A binder for this site on the GCN5-related N-acetyltransferase from Ferrimonas balearica faces mixed chemistry: a loop rich in glycine and arginine lies beside helices bearing both nonpolar and polar side chains. Covering such a surface displaces water, so any polar group that becomes buried needs a new partner.

Target sequence: MKQPTTEHAGLRRATKSDLPALLALEQACFGHHSYPDFFFRQALDCWGDQLWLAEQNGEVLGYLLMAPGQQQEGWILALAVAEAARGRGLARSLLNQALSEAKRYACLKLTVDPANTAALALYQSLGFDTVDQEPDYFGPGQARLVLAWTP

Starting binder: SDEDSDEEHDILYEKFEKLAEETYKKLAEIGDYDLEVFALDTIKAFKKKYPDLLSAKYSDKETDEILDSLFDYFLENAGRNQ

Co-folded model of the target and the binder:
Amino acid sequence: MKQPTTEHAGLRRATKSDLPALLALEQACFGHHSYPDFFFRQALDCWGDQLWLAEQNGEVLGYLLMAPGQQQEGWILALAVAEAARGRGLARSLLNQALSEAKRYACLKLTVDPANTAALALYQSLGFDTVDQEPDYFGPGQARLVLAWTP
Amino acid sequence: SDEDSDEEHDILYEKFEKLAEETYKKLAEIGDYDLEVFALDTIKAFKKKYPDLLSAKYSDKETDEILDSLFDYFLENAGRNQ
Repeated sequence: MKQPTTEHAGLRRATKSDLPALLALEQACFGHHSYPDFFFRQALDCWGDQLWLAEQNGEVLGYLLMAPGQQQEGWILALAVAEAARGRGLARSLLNQALSEAKRYACLKLTVDPANTAALALYQSLGFDTVDQEPDYFGPGQARLVLAWTP
Repeated sequence: SDEDSDEEHDILYEKFEKLAEETYKKLAEIGDYDLEVFALDTIKAFKKKYPDLLSAKYSDKETDEILDSLFDYFLENAGRNQ
């Protein structure tokens, strides 16, 4: 008999065999705003060492994708935790992994919807600061704040 | 049933979420804070504003566990970033 409260999600790098689970998690978390399926396949080839999963009992419960940007920047492109697994600290675990690996970059950046208070609170509590604001980052009316963390 | 438990969670979370947002606004004016400070201040504010909401049904330890879980839920429910 398994006791869910005595088992902990582990962090590991994604492999190509995880692709179906990653696609399912992406769709469940983001719906119409999901990255397209081909994005994850290419992310595995290009940035596979920076695609981290939270997993328990063979089930993918969350992921974080970090990728290189310009000028020695790193970027967090996505963070997601399955709804059924929320409330367990997995987002913090994934972000701590990203911060520990971000020393390879001059800074770590991401964008956040200015209205997304929980995301702002999460990132600022970990030491991210707002460094820019773009009113049309992803197209007309799609404002984003740019946040940065420096090692 | 699961429906009743989900409704109770939703009611608690709505109250908690509002206090988490208010706490964030206060801490953002100060700057340099960590996640533990944000969590503890939100939980403290919840207990102060709703001192009897959980105490009739749950022990102090159970109350802390519930509020810790709501804080993690807050971060992860809105932590999506693309």

The structures and effects on binding described here are computed predictions, presumably reasonable guesses but not measurements.

## Variant 1

What is the verdict on leucine in place of the binder's Tyr24 and lysine in place of its Leu75?

Result: Very unfavourable, with far weaker predicted binding. Tyr24, in helix 1, originally touches target Thr117, Leu120 and Ala121 and hydrogen-bonds to Gln124; Leu75, in helix 3, meets target Leu122. The variant cannot be placed reliably, and neither replacement can be blamed alone. The starting design stays.

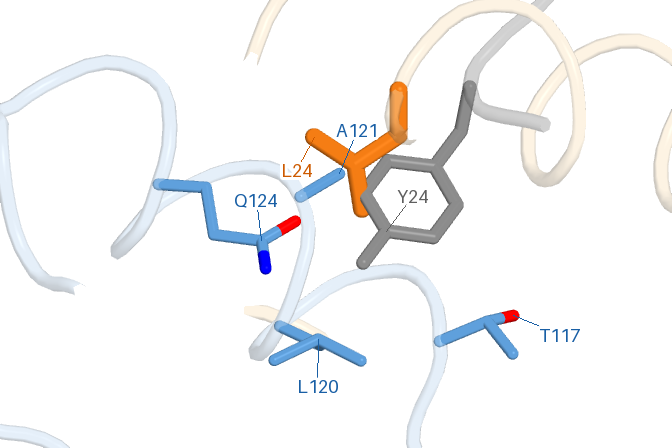
Leucine (orange) replaces Tyr24 (gray) near target Thr117, Leu120, Ala121 and Gln124 (blue). Only one of the repeated predictions is pictured each time, with dashes for its possible hydrogen bonds; the discussion ignores those that don't recur across predictions.

## Variant 2

Does aspartate in place of Glu76 improve the binder's affinity?

Result: Yes, predicted affinity improves greatly, making this the best design so far. Glu76, in helix 3, hydrogen-bonds to the target backbone at Gly87, Gly89, Leu90 and Ala91. Aspartate keeps these bonds, adds one to Arg88 and touches Val81. The shorter side chain probably seats its carboxylate better among the backbone NH groups, outweighing hydrogen bonds lost by binder Asn81.

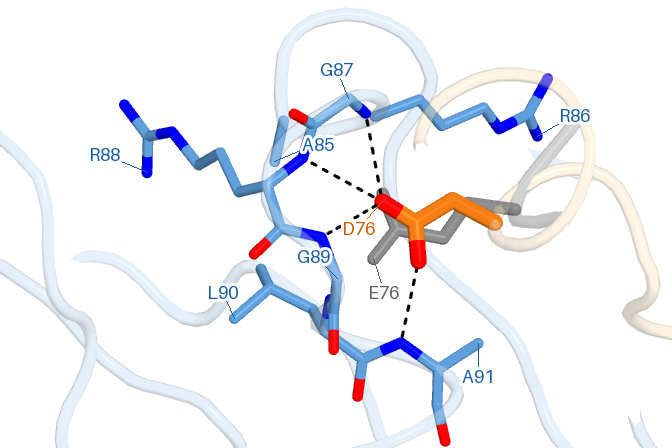
Aspartate replaces Glu76 beside the target stretch from Ala85 to Ala91.

## Variant 3

With tryptophan in place of Leu75, should we expect the binder to improve?

Result: No, expect a steep decline. Tryptophan still meets target Leu122 and also reaches Arg92, but its double ring may be too bulky here. Added contact need not mean better fit, and leucine stays.

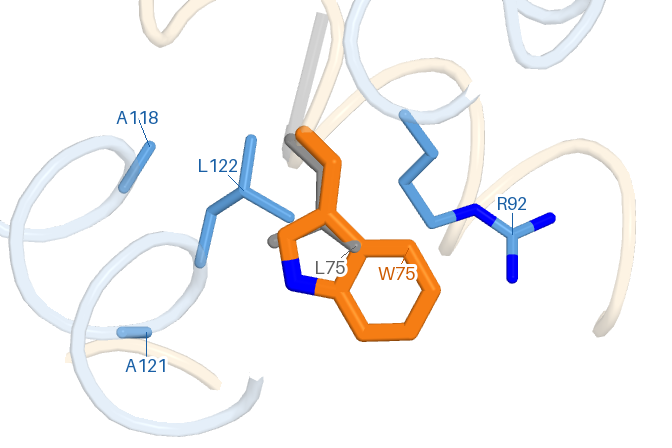
Tryptophan replaces Leu75 near target Arg92 and Leu122.

## Variant 4

Does the variant with serine in place of Asn77 bind less well than the best design so far?

Result: No, it is predicted to bind better, and serine is kept. This helix 3 position loses its hydrogen bond to target Arg86 but still rests against it, while binder Asp68 gains contact with target Lys2. These contacts do not clearly explain the gain.

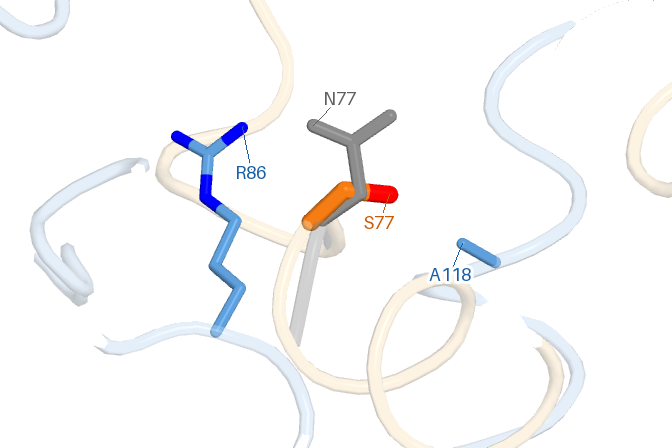
Serine replaces Asn77 near target Arg86 and Ala118.

## Variant 5

Consider phenylalanine in place of the binder's Tyr33. Does it raise, lower or preserve binding?

Result: It preserves predicted binding, and tyrosine stays. Without its hydroxyl, this loop residue loses a hydrogen bond to the backbone of target Ala121 but still lies against Ala121, Gln124 and Ser125. The hydroxyl appears dispensable.

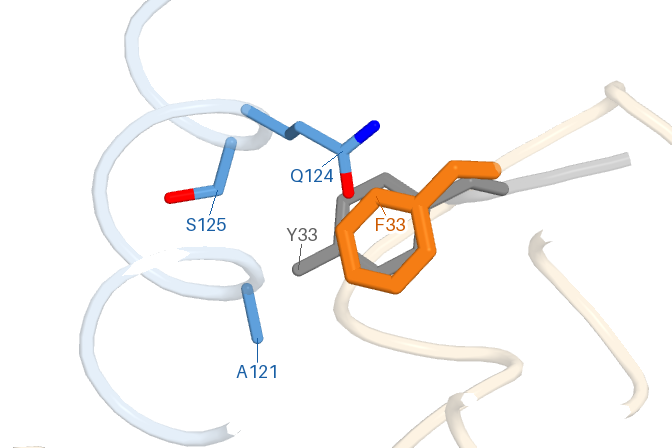
Phenylalanine replaces Tyr33 beside target Ala121, Gln124 and Ser125.

## Variant 6

With serine in place of Glu21 and tyrosine in place of Asn81, how well does the binder bind?

Result: About as well as before, by prediction, so neither is kept. In helix 1, serine retains contact with target Thr117 and adds a hydrogen bond. In the binder's tail, position 81 trades a backbone hydrogen bond to target Arg144 for contact with His33. The effects may be small or may cancel.

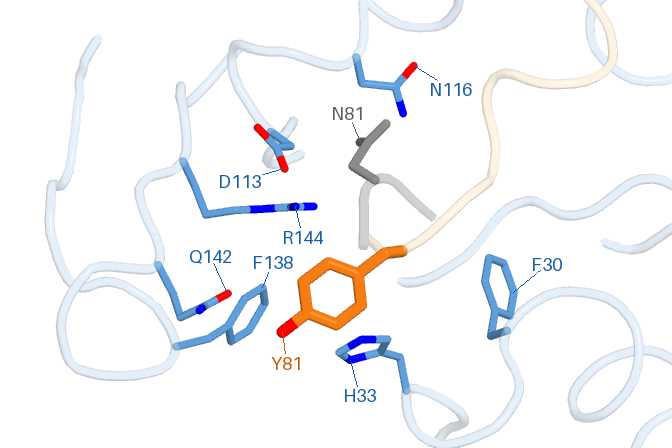
Tyrosine replaces Asn81 near target His33 and Arg144.

## Variant 7

What is the verdict on glutamate in place of Lys26 and tryptophan in place of Phe74?

Result: Neutral, with modelled binding essentially unchanged. Position 26, in helix 1, has no steady target contact either way. In helix 3, tryptophan keeps phenylalanine's contacts with target Thr117 and Ala118 and adds Ala121, while binder Glu21 and Tyr33 lose contacts. Neither replacement is carried forward.

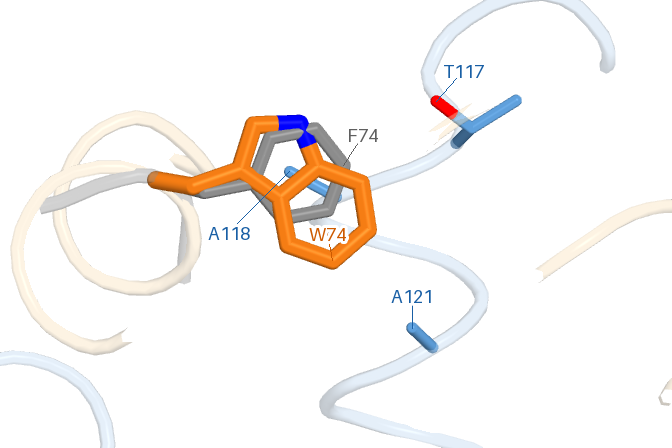
Tryptophan replaces Phe74 beside target Thr117, Ala118 and Ala121.

## Variant 8

Does affinity improve with methionine in place of Tyr24 and serine in place of Asp72?

Result: No, predicted affinity drops, and both are discarded. Methionine loses tyrosine's contact with target Leu120 and hydrogen bond to Gln124, and binder Tyr33 also loses contacts. Position 72, in helix 3, still touches target Gly87. This points toward position 24, although removing aspartate's charge could also matter.

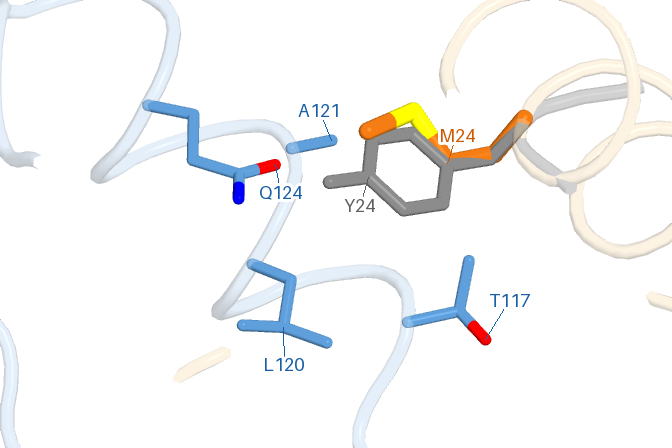
Methionine replaces Tyr24 near target Thr117, Leu120, Ala121 and Gln124.

## Variant 9

If we introduce tryptophan in place of Asp2 and glutamate in place of Leu35, should the binder improve?

Result: Yes, improvement is expected, and both are kept. In helix 2, Leu35 touches target Met1 and Ser125; glutamate leaves Met1, hydrogen-bonds to Ser125 and forms a salt bridge with Arg92. Binder position 2 makes no steady contact either way, so charge pairing is a plausible cause, though not tested alone.

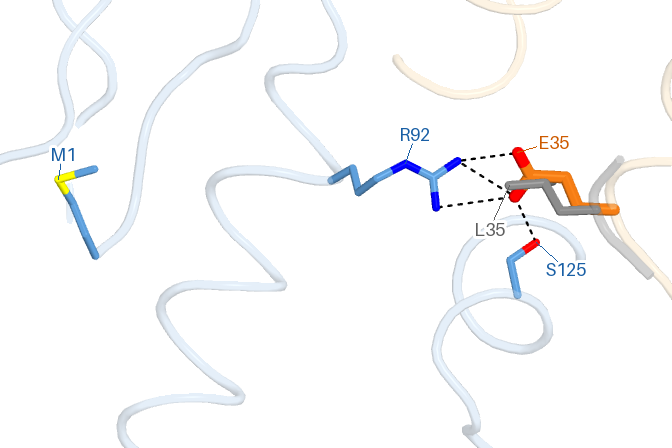
Glutamate replaces Leu35 near target Met1, Arg92 and Ser125.

## Variant 10

Does the variant with leucine in place of Tyr33 bind less well than the best design so far?

Result: Yes, predicted binding is weaker, so tyrosine stays. Leucine touches only target Gln124, losing contacts and hydrogen bonds with Ala121 and Ser125. Since phenylalanine is tolerated, the aromatic ring is probably what is missed.

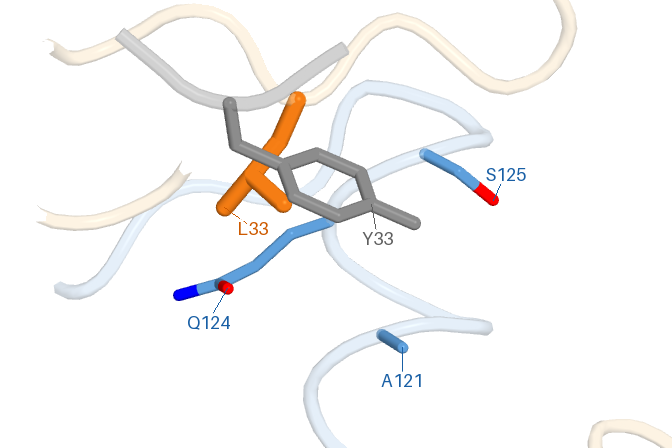
Leucine replaces Tyr33 near target Ala121, Gln124 and Ser125.

## Variant 11

Consider leucine in place of both Glu35 and Phe38. Does binding rise, fall or hold?

Result: It is predicted to hold, and neither is kept. The salt bridge to target Arg92 disappears, and position 38, also in helix 2, now only grazes target Ala121. Leu35 gains contact with that alanine, perhaps compensating. The salt bridge seems not to be essential.

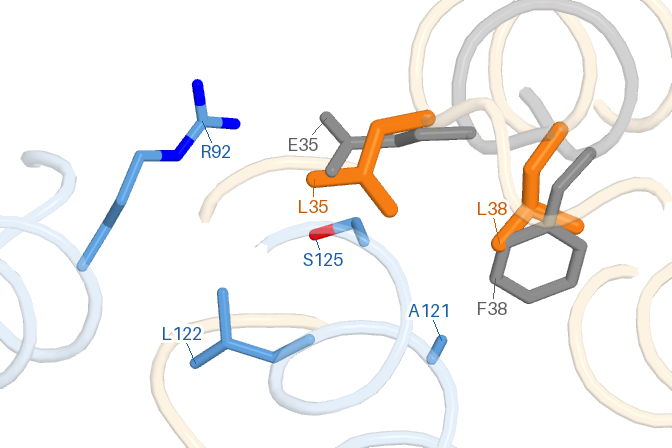
Leucines replace Glu35 and Phe38 near target Arg92, Ala121 and Ser125.

## Variant 12

With glutamate in place of Tyr73 and leucine in place of Asp76, how well does the binder bind?

Result: Far less well, by prediction, and both are dropped. No dependable bound arrangement emerges. Tyr73, in helix 3, otherwise hydrogen-bonds to target Glu83 and touches Arg86. Leucine's side chain cannot accept the target backbone's hydrogen bonds as aspartate does, a likely cause, though either replacement may contribute.

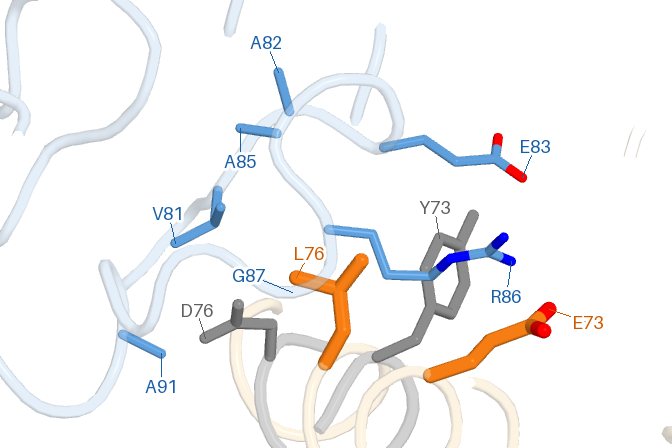
Glutamate replaces Tyr73 and leucine replaces Asp76 near target Glu83, Arg86 and Gly87.

## Variant 13

What is the verdict on aspartate in place of Phe74 and tryptophan in place of Arg80?

Result: Very unfavourable, with far weaker computed binding. Aspartate loses target Thr117 and scarcely reaches Ala118. In the tail, tryptophan exchanges arginine's glancing contacts for a backbone hydrogen bond with target Leu79. Putting a charge where a ring covers the target helix may explain the decline, but tryptophan cannot be cleared. Neither is kept.

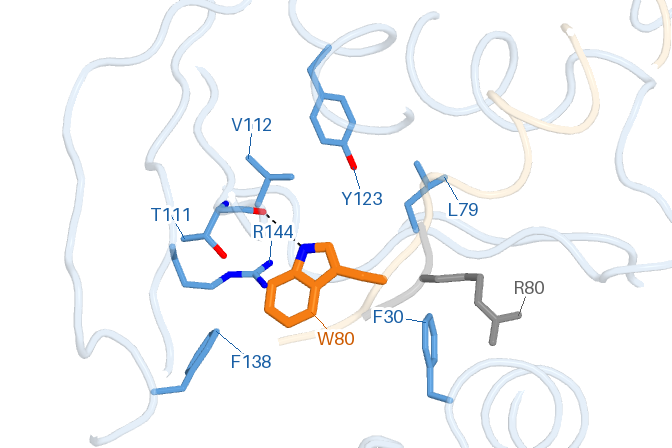
Tryptophan replaces Arg80 near target Phe30, Leu79 and Arg144.

## Variant 14

Does methionine in place of the binder's Gly79 improve affinity?

Result: No, predicted affinity is steady, and glycine stays. This tail glycine only brushes target Phe30 and Leu79, whereas methionine rests against target Ala80 and Arg86. Binder Tyr73 loses its hydrogen bond to target Glu83, possibly offsetting that gain.

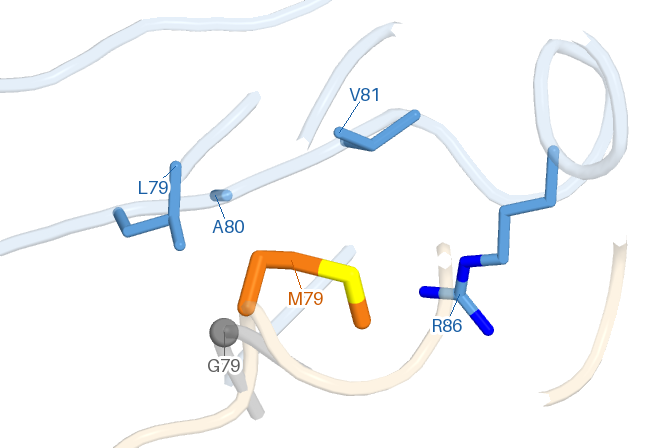
Methionine replaces Gly79 near target Leu79, Ala80 and Arg86.

## Variant 15

Should we expect improvement from leucine in place of Asp4 and methionine in place of Phe38?

Result: Yes, better binding is expected, and both are kept. Unlike aspartate, Leu4 in the binder's opening loop engages target Met1, through packing and a backbone hydrogen bond. Binder Trp2 now meets target Met1, Lys2 and Gln3. Met38 retains contact with target Ala121, although binder Tyr33 loses its hydrogen bonds. Pairing of the chain ends may explain the gain, but neither replacement is isolated.

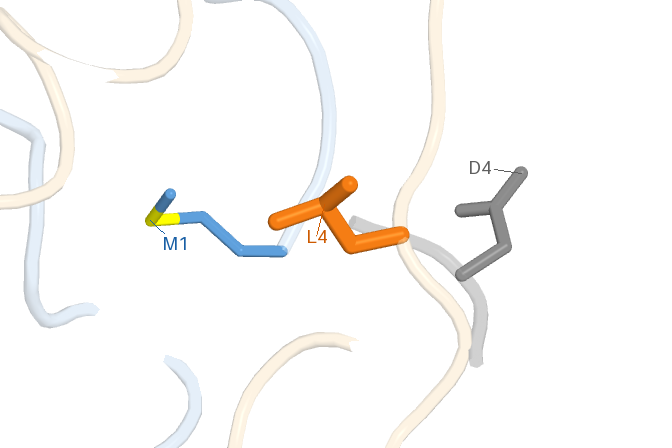
Leucine replaces Asp4 beside target Met1.

## Variant 16

Does the variant with arginine in place of Lys25 and isoleucine in place of the binder's Ala78 bind less well?

Result: Yes, modelled binding weakens, and neither is kept. Position 25, in helix 1, loses a faint contact with target Thr117. Just past helix 3, isoleucine keeps alanine's contacts with target Ala119 and Leu122 and adds Leu79 and Ala91, but binder Ser77 leaves target Arg86. Crowding is one possible explanation.

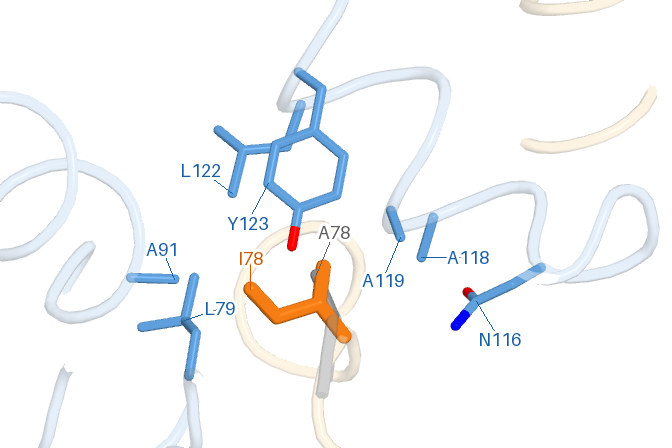
Isoleucine replaces binder Ala78 near target Leu79, Ala91, Ala119 and Leu122.

## What the predictions favour

The best design overall is variant 15: SWELSDEEHDILYEKFEKLAEETYKKLAEIGDYDEEVMALDTIKAFKKKYPDLLSAKYSDKETDEILDSLFDYFLDSAGRNQ

It carries Trp2, Leu4, Glu35, Met38, Asp76 and Ser77, and is predicted to bind far better than the start.

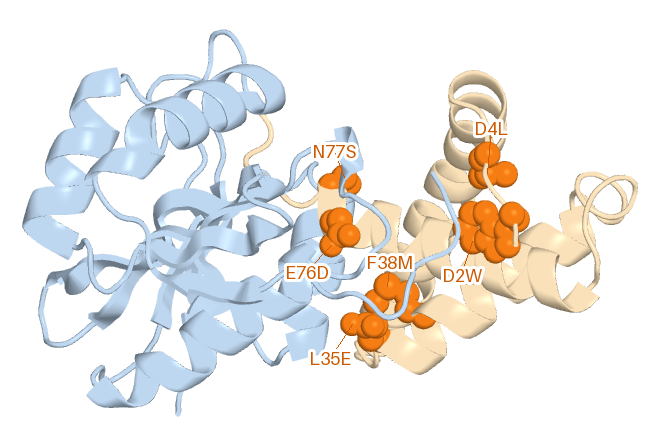
The final complex shows the target in pale blue and the binder in pale orange, with side chains that differ from the start as orange spheres.

The predictions favour a short carboxylate at binder position 76, bonded to the target backbone from Gly87 to Ala91, with serine at 77. Along the target helix from Thr117 to Ser125, they favour aromatic rings at binder positions 33 and probably 24 and 74, leucine at 75 and perhaps a small residue at 78. Glutamate at 35, methionine at 38 and nonpolar residues at 2 and 4 are supported only by paired replacements.

The predictions argue against tryptophan at 75 and leucine at 33 and, less certainly, against a charge at 74 or 75 or a nonpolar side chain at 76.